# Design review: a nanobody against archaeal ribonuclease P protein component 4

An aspartate in a surface loop, close to a leucine and a proline, marks this site on the target, ribonuclease P protein component 4 from Archaea. The binder is a nanobody, and numbering is sequential along each chain. All structures and binding effects here come from computed models of the complex, not from measurement.

Target sequence: MSKRRKPNWINTIAYERMSILLKQAEEEFLDHPERSDRYVELTRNISTKYNIKLPEYWRGRFCKNCNKFLKPGINLRVRLSNESVISKCLECGEVMKVPYTQEKNKKG

Starting nanobody: DVQLQASGGGSVQAGGSLRLSCVASQNISKKYRQGWYRQVPGSQRERVALIYGKIITYAGSVEGRFTISRDNAKNSIYLQMNNLKPEDSAVYYCRATSSNEYWGQGTQVTVSS

The predicted pose of the binder on its target:
């Protein structure tokens, strides 16, 4: 079912490419949102193709519904409650609620 | 299709002030980043100021001297430029962008010593 999984250098290269793309998405966010959104799309394609999870720092930095790059305080509203983190994408309205026990180590 | 009309450029002595205006043909304040960019010959356009939702940002070289504002009732943004310096001389462009990008025509700002 799965292809060969042993060349770990391919996963390392894919991981590095994802990080570069997301850094570019962040850099282009204000001036070229269309490029920023394209970089998010490319990153997700790599993640799916190689079954690679995003780094913790980048989690929640794009909308799973509309693929837009998200910056807290700009197009992402984050609110804390006693039991969870509530995030809202202000581009499409998608809401995500994550319990604190899963979010205790989350940054940014 | 959005059309942008920029105005307010001109010549001024150093230390003076100018106010740029940009009128959009329709209400674009919800989805569009709106801003001012400037260009000197031989260089790329650089962001001077940008407004997007509640967020306002400035280039470091103009922070404290320039103020961007928005009047949604008039479909307009403004750039108040105070304490102008010769290095602020450039063609200034207003811009609106989201999935599409629109530019106004340039307006020349010239600051003499």
């Amino acid at each position: 079912m799965s292809k060969r999984r042993k060349p770990n250098w391919i996963n390392t290269i894919a991981y590095e490419r994802m990080s570069i793309l997301l850094k570019q998405a962040e850099e282009e966010f204000l001036d070229h949102p269309e490029r920023s959104d394209r970089y998010v799309e490319l990153t997700r394609n790599i993640s799916t193709k190689y079954n690679i999870k995003l780094p913790e720092y980048w989690r929640g930095r794009f909308c799973k519904n509309c693929n837009k790059f998200l910056k807290p305080g700009i197009n992402l509203r984050v609110r804390l409650s006693n039991e969870s983190v509530i995030s809202k994408c202000l581009e499409c309205g998608e809401v995500m609620k994550v319990p604190y026990t899963q979010e205790k180590n989350k940054k940014g | 299709d959005v059309q942008l009309q920029a105005s307010g450029g001109g010549s001024v002595q150093a230390g003076g002030s100018l106010r740029l205006s940009c009128v959009a043909s329709q209400n674009i304040s919800k989805k569009y980043r709106q801003g001012w960019y400037r260009q000197v010959p031989g260089s790329q356009r650089e962001r001077v100021a940008l407004i997007y939702g509640k967020i306002i940002t400035y280039a470091g070289s103009v922070e404290g001297r320039f103020t961007i504002s928005r009047d949604n009732a008039k479909n307009s943004i403004y750039l108040q430029m105070n304490n102008l310096k010769p290095e602020d001389s450039a063609v200034y462009y207003c811009r609106a962008t989201s999935s599409n990008e629109y530019w106004g025509q340039g307006t020349q700002v010239t600051v003499s010593s």

In the starting model, target Asp31 meets binder framework residues Tyr37 and Arg47, while CDR3 Arg95 hydrogen-bonds to its backbone. CDR1 Arg33 bonds to the target backbone just before it. CDR2 lies against target Leu30, Gly73 and Ile74 and reaches Glu91. Each step edits the template, meaning the best nanobody so far.

## 1. Gly53 to Leu

Changing Gly53 to Leu in CDR2 is predicted to stabilize the complex greatly. Glycine has no steady contact, whereas leucine rests against target Asn75, plausibly filling unused space. Binder Lys31 and Arg33 also pick up target Glu91, though Arg33 stops packing against target Leu30. Leu53 enters the template.

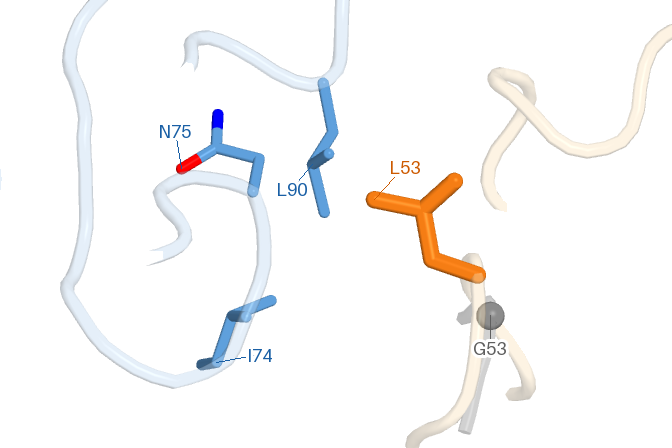
Gly53 to Leu, with the old residue in gray, the new side chain in orange, and target Ile74, Asn75 and Leu90 in blue. The close-ups each come from a single predicted structure, whose polar contacts are dashed; the text follows the consensus of the predictions, so the two can differ.

## 2. Arg33 to Val

With Arg33 to Val in CDR1, computed binding goes down sharply. Arginine hydrogen-bonds to the backbone of target Phe29 and Leu30, lies against Pro33 and forms a salt bridge with Glu91. Short, nonpolar valine cannot supply those polar contacts, and the variant finds no reliable pose.

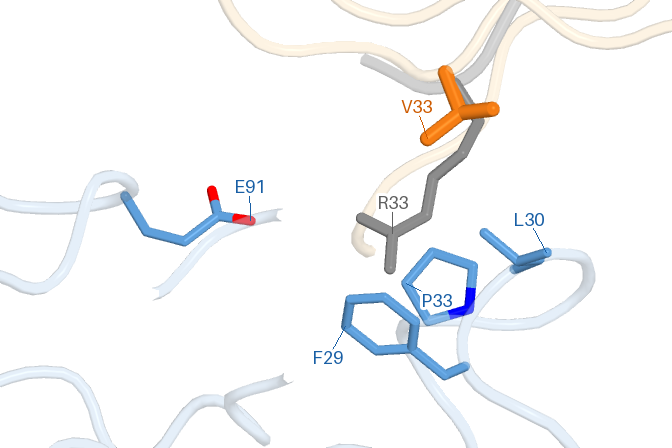
Arg33 to Val, overlaid on the template's pose beside target Phe29, Leu30, Pro33 and Glu91.

## 3. Tyr52 to Asn

Tyr52 to Asn in CDR2 is predicted to be very damaging. Tyrosine covers target Phe29, Ile74 and Asn75 and hydrogen-bonds to Asn75 and Glu91. With asparagine, placement becomes uncertain, probably because it offers polarity without the ring's reach or surface.

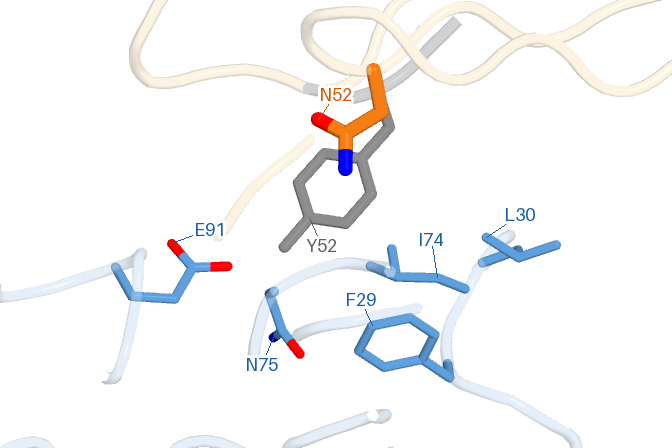
Tyr52 to Asn, overlaid on the template's pose near target Phe29, Ile74, Asn75 and Glu91.

## 4. Arg33 to Leu and Leu53 to Phe

Pairing Arg33 to Leu with Leu53 to Phe comes out far behind in the prediction. No dependable arrangement replaces arginine's bonds to the target backbone or leucine's contact with target Asn75. Given step 2, losing arginine may be explanation enough, so Phe53 cannot be judged separately.

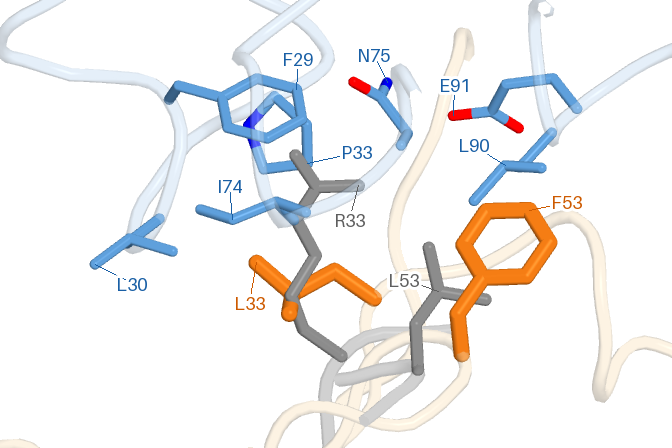
Arg33 to Leu and Leu53 to Phe, with target Phe29, Leu30, Asn75 and Glu91.

## 5. Lys31 to Tyr and Thr97 to Asn

Together, Lys31 to Tyr in CDR1 and Thr97 to Asn in CDR3 are predicted to destabilize the complex severely. In the template, lysine lies along target Glu91 and bonds to its backbone, while threonine touches target Pro33. The variant cannot be placed with confidence, and either edit could be responsible.

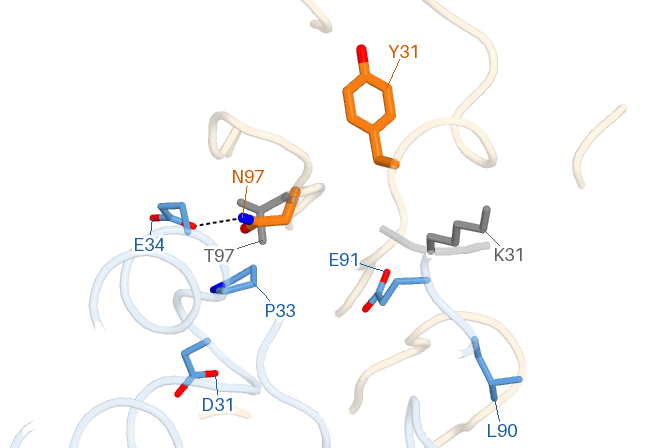
Lys31 to Tyr and Thr97 to Asn, with target Asp31, Pro33 and Glu91.

## 6. Leu50 to Ile

Leu50 to Ile in CDR2 is predicted to be very harmful. Leucine sits against target Leu30, but its isomer makes no lasting contact, suggesting that branching nearer the backbone fits poorly. Despite some new packing elsewhere, binder Lys31 lets go of target Glu91, and binder Arg33 loses its bond to the target's Leu30 backbone.

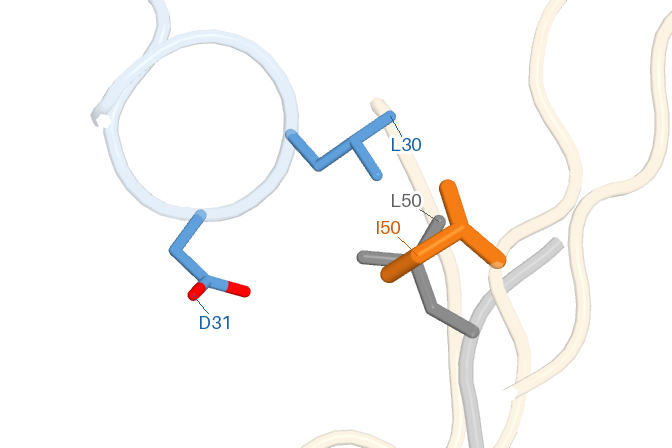
Leu50 to Ile beside target Leu30 and Asp31.

## 7. Leu50 to Phe

Computed binding drops steeply with Leu50 to Phe. The ring still meets target Leu30, but binder Arg33 loses its salt bridge, Arg47 its packing against target Asp31, and Tyr52 its bond to target Asn75. The extra bulk may shift the surrounding interface.

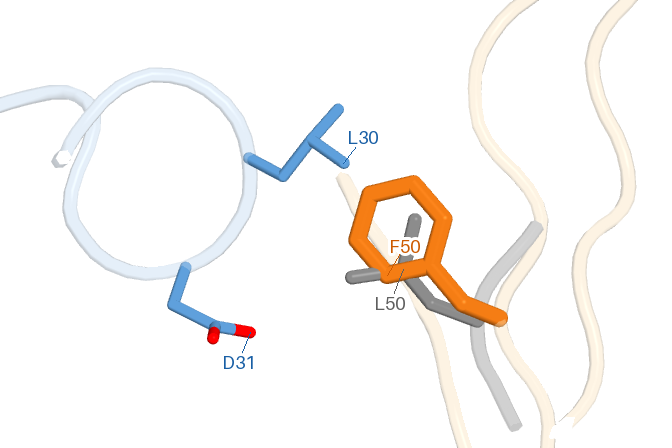
Leu50 to Phe beside target Leu30 and Asp31.

## 8. Thr57 to Tyr and Thr97 to Leu

Combining Thr57 to Tyr in CDR2 with Thr97 to Leu is predicted to be highly damaging. Tyrosine turns a glancing touch on target Leu30 into packing, and leucine keeps the contact with target Pro33. Other packing appears too, but binder Lys31 and Arg33 each lose a contact with target Glu91, as does Arg47 with target Asp31. These exchanges do not clearly explain so large a drop.

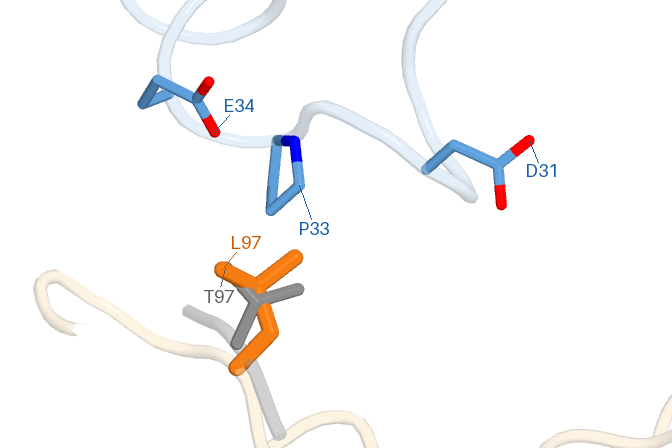
Thr97 to Leu near target Asp31, Pro33 and Glu34.

## 9. Thr97 to Val

Thr97 to Val comes out behind in the prediction. Valine swaps a hydroxyl for a methyl and still touches target Pro33. Binder Arg33 gains packing against target Leu30, while some contacts with target Glu91 and Asn75 disappear. Threonine's polarity may suit this spot, although it shows no hydrogen bond to the target.

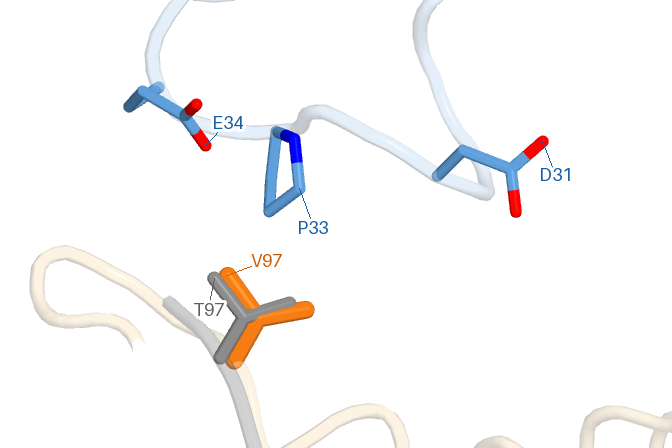
Thr97 to Val near target Asp31, Pro33 and Glu34.

## 10. Arg33 to Gly

Arg33 to Gly is predicted to destabilize the complex greatly. Glycine removes the whole side chain linking the target's Phe29 and Leu30 backbone to Glu91, and no convincing pose emerges. This suggests that valine's problem in step 2 goes beyond awkward shape.

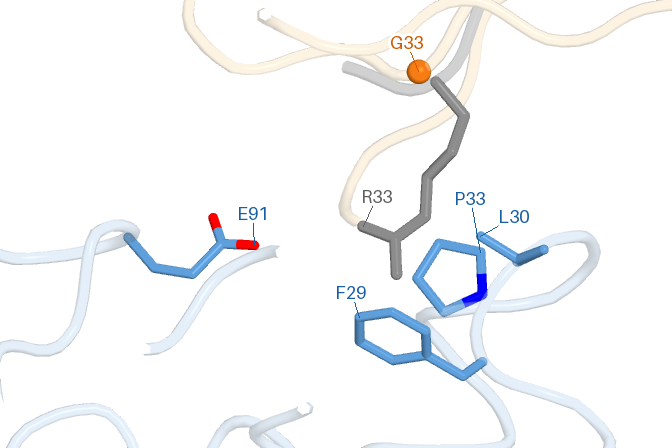
Arg33 to Gly, overlaid on the template's pose beside target Phe29, Leu30, Pro33 and Glu91.

## 11. Arg33 to Lys

Changing Arg33 to Lys sends computed binding far down. Lysine keeps the positive charge that could pair with target Glu91, yet the docking is unreliable. The target backbone probably needs arginine's flat guanidinium group, which spreads hydrogen-bond donors more widely than a single amine.

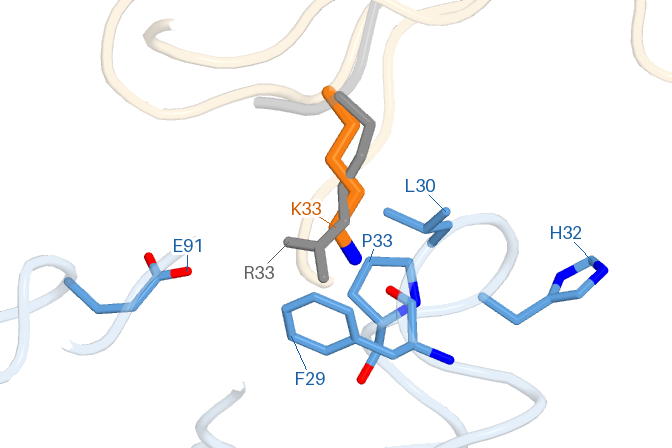
Arg33 to Lys, overlaid on the template's pose beside target Phe29, Leu30, His32, Pro33 and Glu91.

## 12. Arg95 to Pro

In CDR3, Arg95 to Pro is predicted to be severely harmful. Arginine hydrogen-bonds to the backbone of target Asp31, whereas proline has no donor and may also distort the base of the loop. The variant has no trustworthy placement to distinguish these effects.

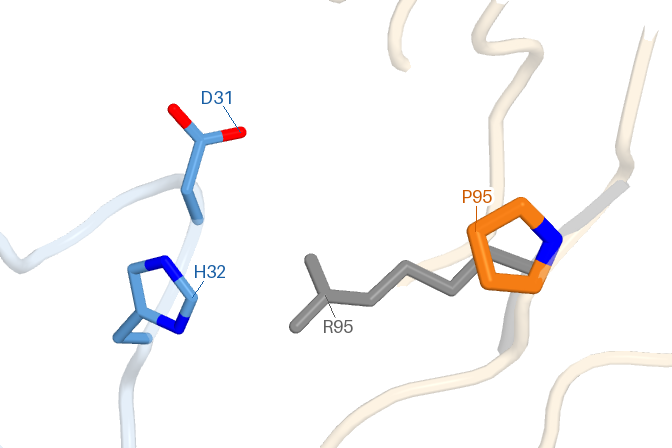
Arg95 to Pro, overlaid on the template's pose near target Asp31 and His32.

## 13. Arg33 to Tyr and Leu50 to Asn

Arg33 to Tyr with Leu50 to Asn falls far behind in the prediction. Both original residues engage target Leu30, one by a backbone bond and the other by nonpolar packing. Disturbing both plausibly explains the unresolved pose. The template still carries only the Leu53 edit.

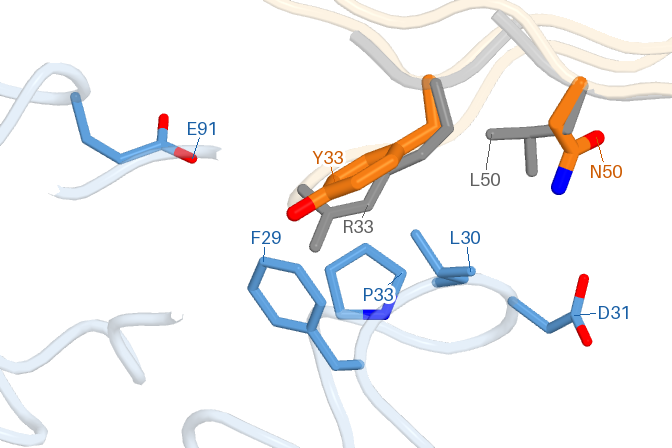
Arg33 to Tyr and Leu50 to Asn, overlaid on the template's pose near target Phe29, Leu30, Asp31 and Glu91.

## 14. Ile55 to Phe

Ile55 to Phe in CDR2 is predicted to be advantageous. Isoleucine touches only target Ile74, while phenylalanine spans Ile74 and Leu30. Joining these nonpolar side chains appears to outweigh the loss of binder Lys31's packing and Arg33's salt bridge at target Glu91. Phe55 joins the template.

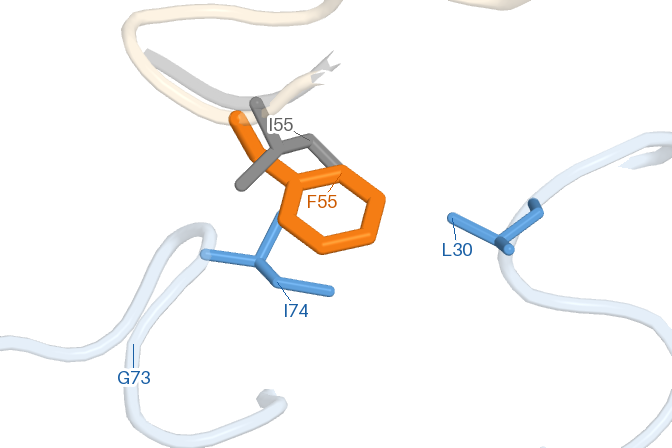
Ile55 to Phe with target Leu30, Gly73 and Ile74.

## 15. Phe55 to Val

Computed binding goes down with Phe55 to Val. Valine retains target Ile74 but no longer reaches Leu30, and binder Lys31's renewed packing against target Glu91 does not compensate. This supports the idea that the ring's span matters, and Phe55 stays.

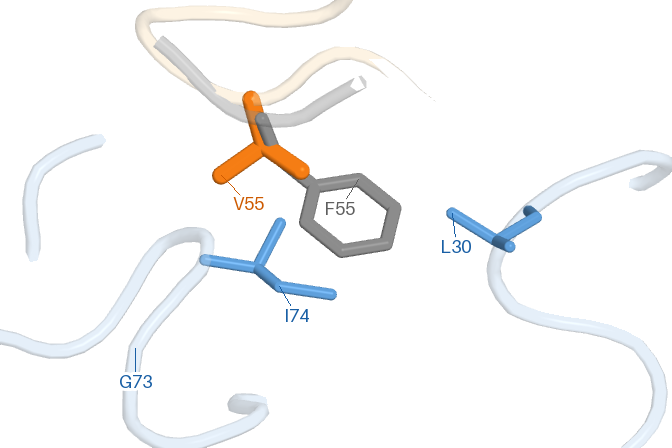
Phe55 to Val with target Leu30, Gly73 and Ile74.

## 16. Leu50 to Gly

Leu50 to Gly is predicted to be very damaging. This position's packing against target Leu30 vanishes with no other contact change. Alongside steps 6 and 7, that points to a space fitted to leucine's size and shape.

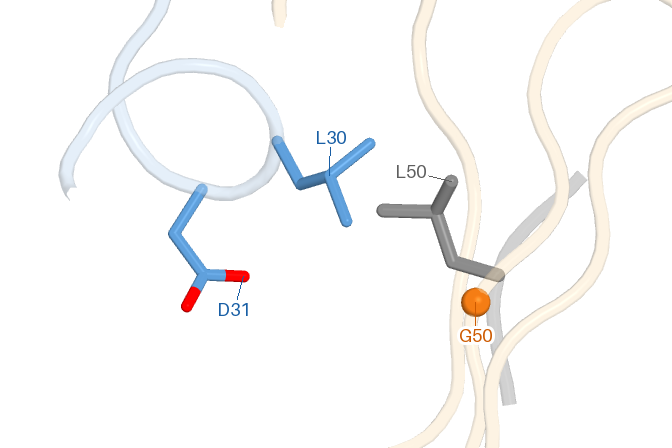
Leu50 to Gly beside target Leu30 and Asp31.

## 17. Arg33 to Lys and Tyr52 to Trp

Arg33 to Lys plus Tyr52 to Trp is predicted to destabilize the complex strongly. In this template, arginine holds target Phe29, Leu30 and Pro33, while tyrosine touches target Ile74 and bonds to Glu91. The variant settles into no clear pose. Lysine alone has that effect in step 11, so tryptophan's contribution is unknown.

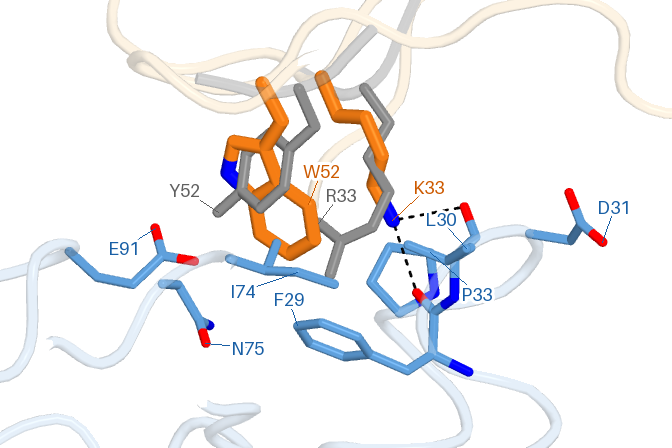
Arg33 to Lys and Tyr52 to Trp, with target Phe29, Leu30, Pro33, Ile74 and Glu91.

## 18. Lys54 to Glu and Ser98 to Arg

Lys54 to Glu in CDR2 with Ser98 to Arg in CDR3 comes out ahead in the prediction. Serine only grazes target Pro33 and Glu34, whereas arginine forms a salt bridge with target Glu91, despite the like charge of target Lys68 nearby. Binder Lys31 regains its packing there, and Arg33 loses its bond to target Leu30. Position 54 has no steady contact before or after. The new bridge is a plausible cause, but neither edit is tested alone. Both are kept.

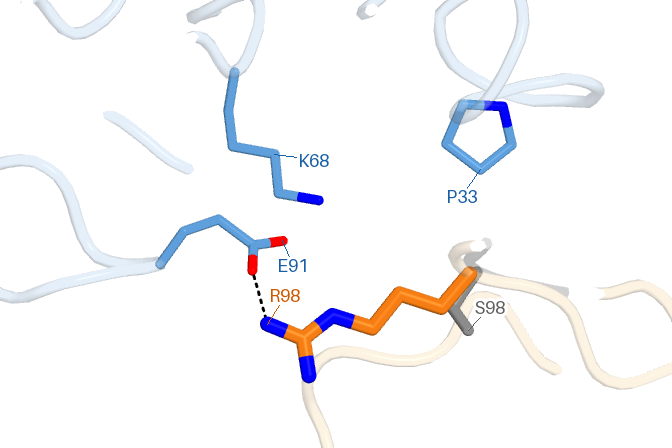
Ser98 to Arg with target Pro33, Lys68 and Glu91.

## What the target asks of a binder

The best design carries Leu53, Glu54, Phe55 and Arg98. It comes out far ahead of the start in the prediction, with a confidently modelled interface.

Final nanobody: DVQLQASGGGSVQAGGSLRLSCVASQNISKKYRQGWYRQVPGSQRERVALIYLEFITYAGSVEGRFTISRDNAKNSIYLQMNNLKPEDSAVYYCRATRSNEYWGQGTQVTVSS

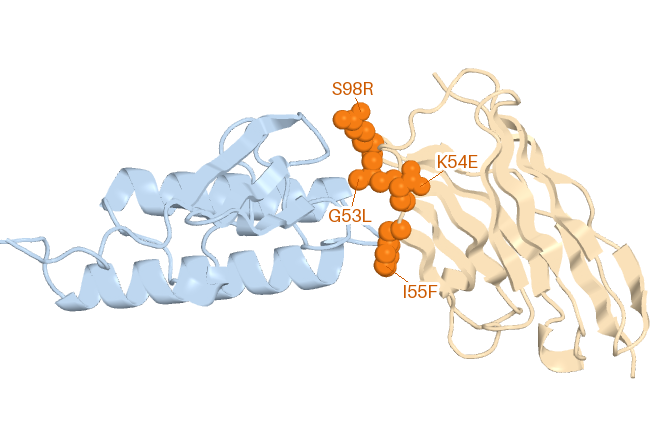
The final complex, with the target in pale blue, the binder in pale orange and the changed side chains as orange spheres.

The predictions favor arginine at binder position 33 to engage the target backbone around Phe29, leucine at 50 against target Leu30, and tyrosine at 52 for packing and hydrogen bonds around target Ile74, Asn75 and Glu91. Binder Arg95 holds the backbone of target Asp31, which also meets the framework's Tyr37 and Arg47, both untested.

Added nonpolar surface is favored in CDR2, with leucine at 53 against target Asn75 and Leu90, and phenylalanine at 55 across target Leu30 and Ile74. Binder Arg98, facing target Glu91, is favored in combination with Glu54, and small, polar threonine remains the preferred residue at 97.

The predictions argue against replacing binder Arg33, even with lysine, reshaping Leu50, shrinking the aromatics at 52 or 55, or putting proline at 95. At this site, matching charge or hydrophobicity appears insufficient without matching shape.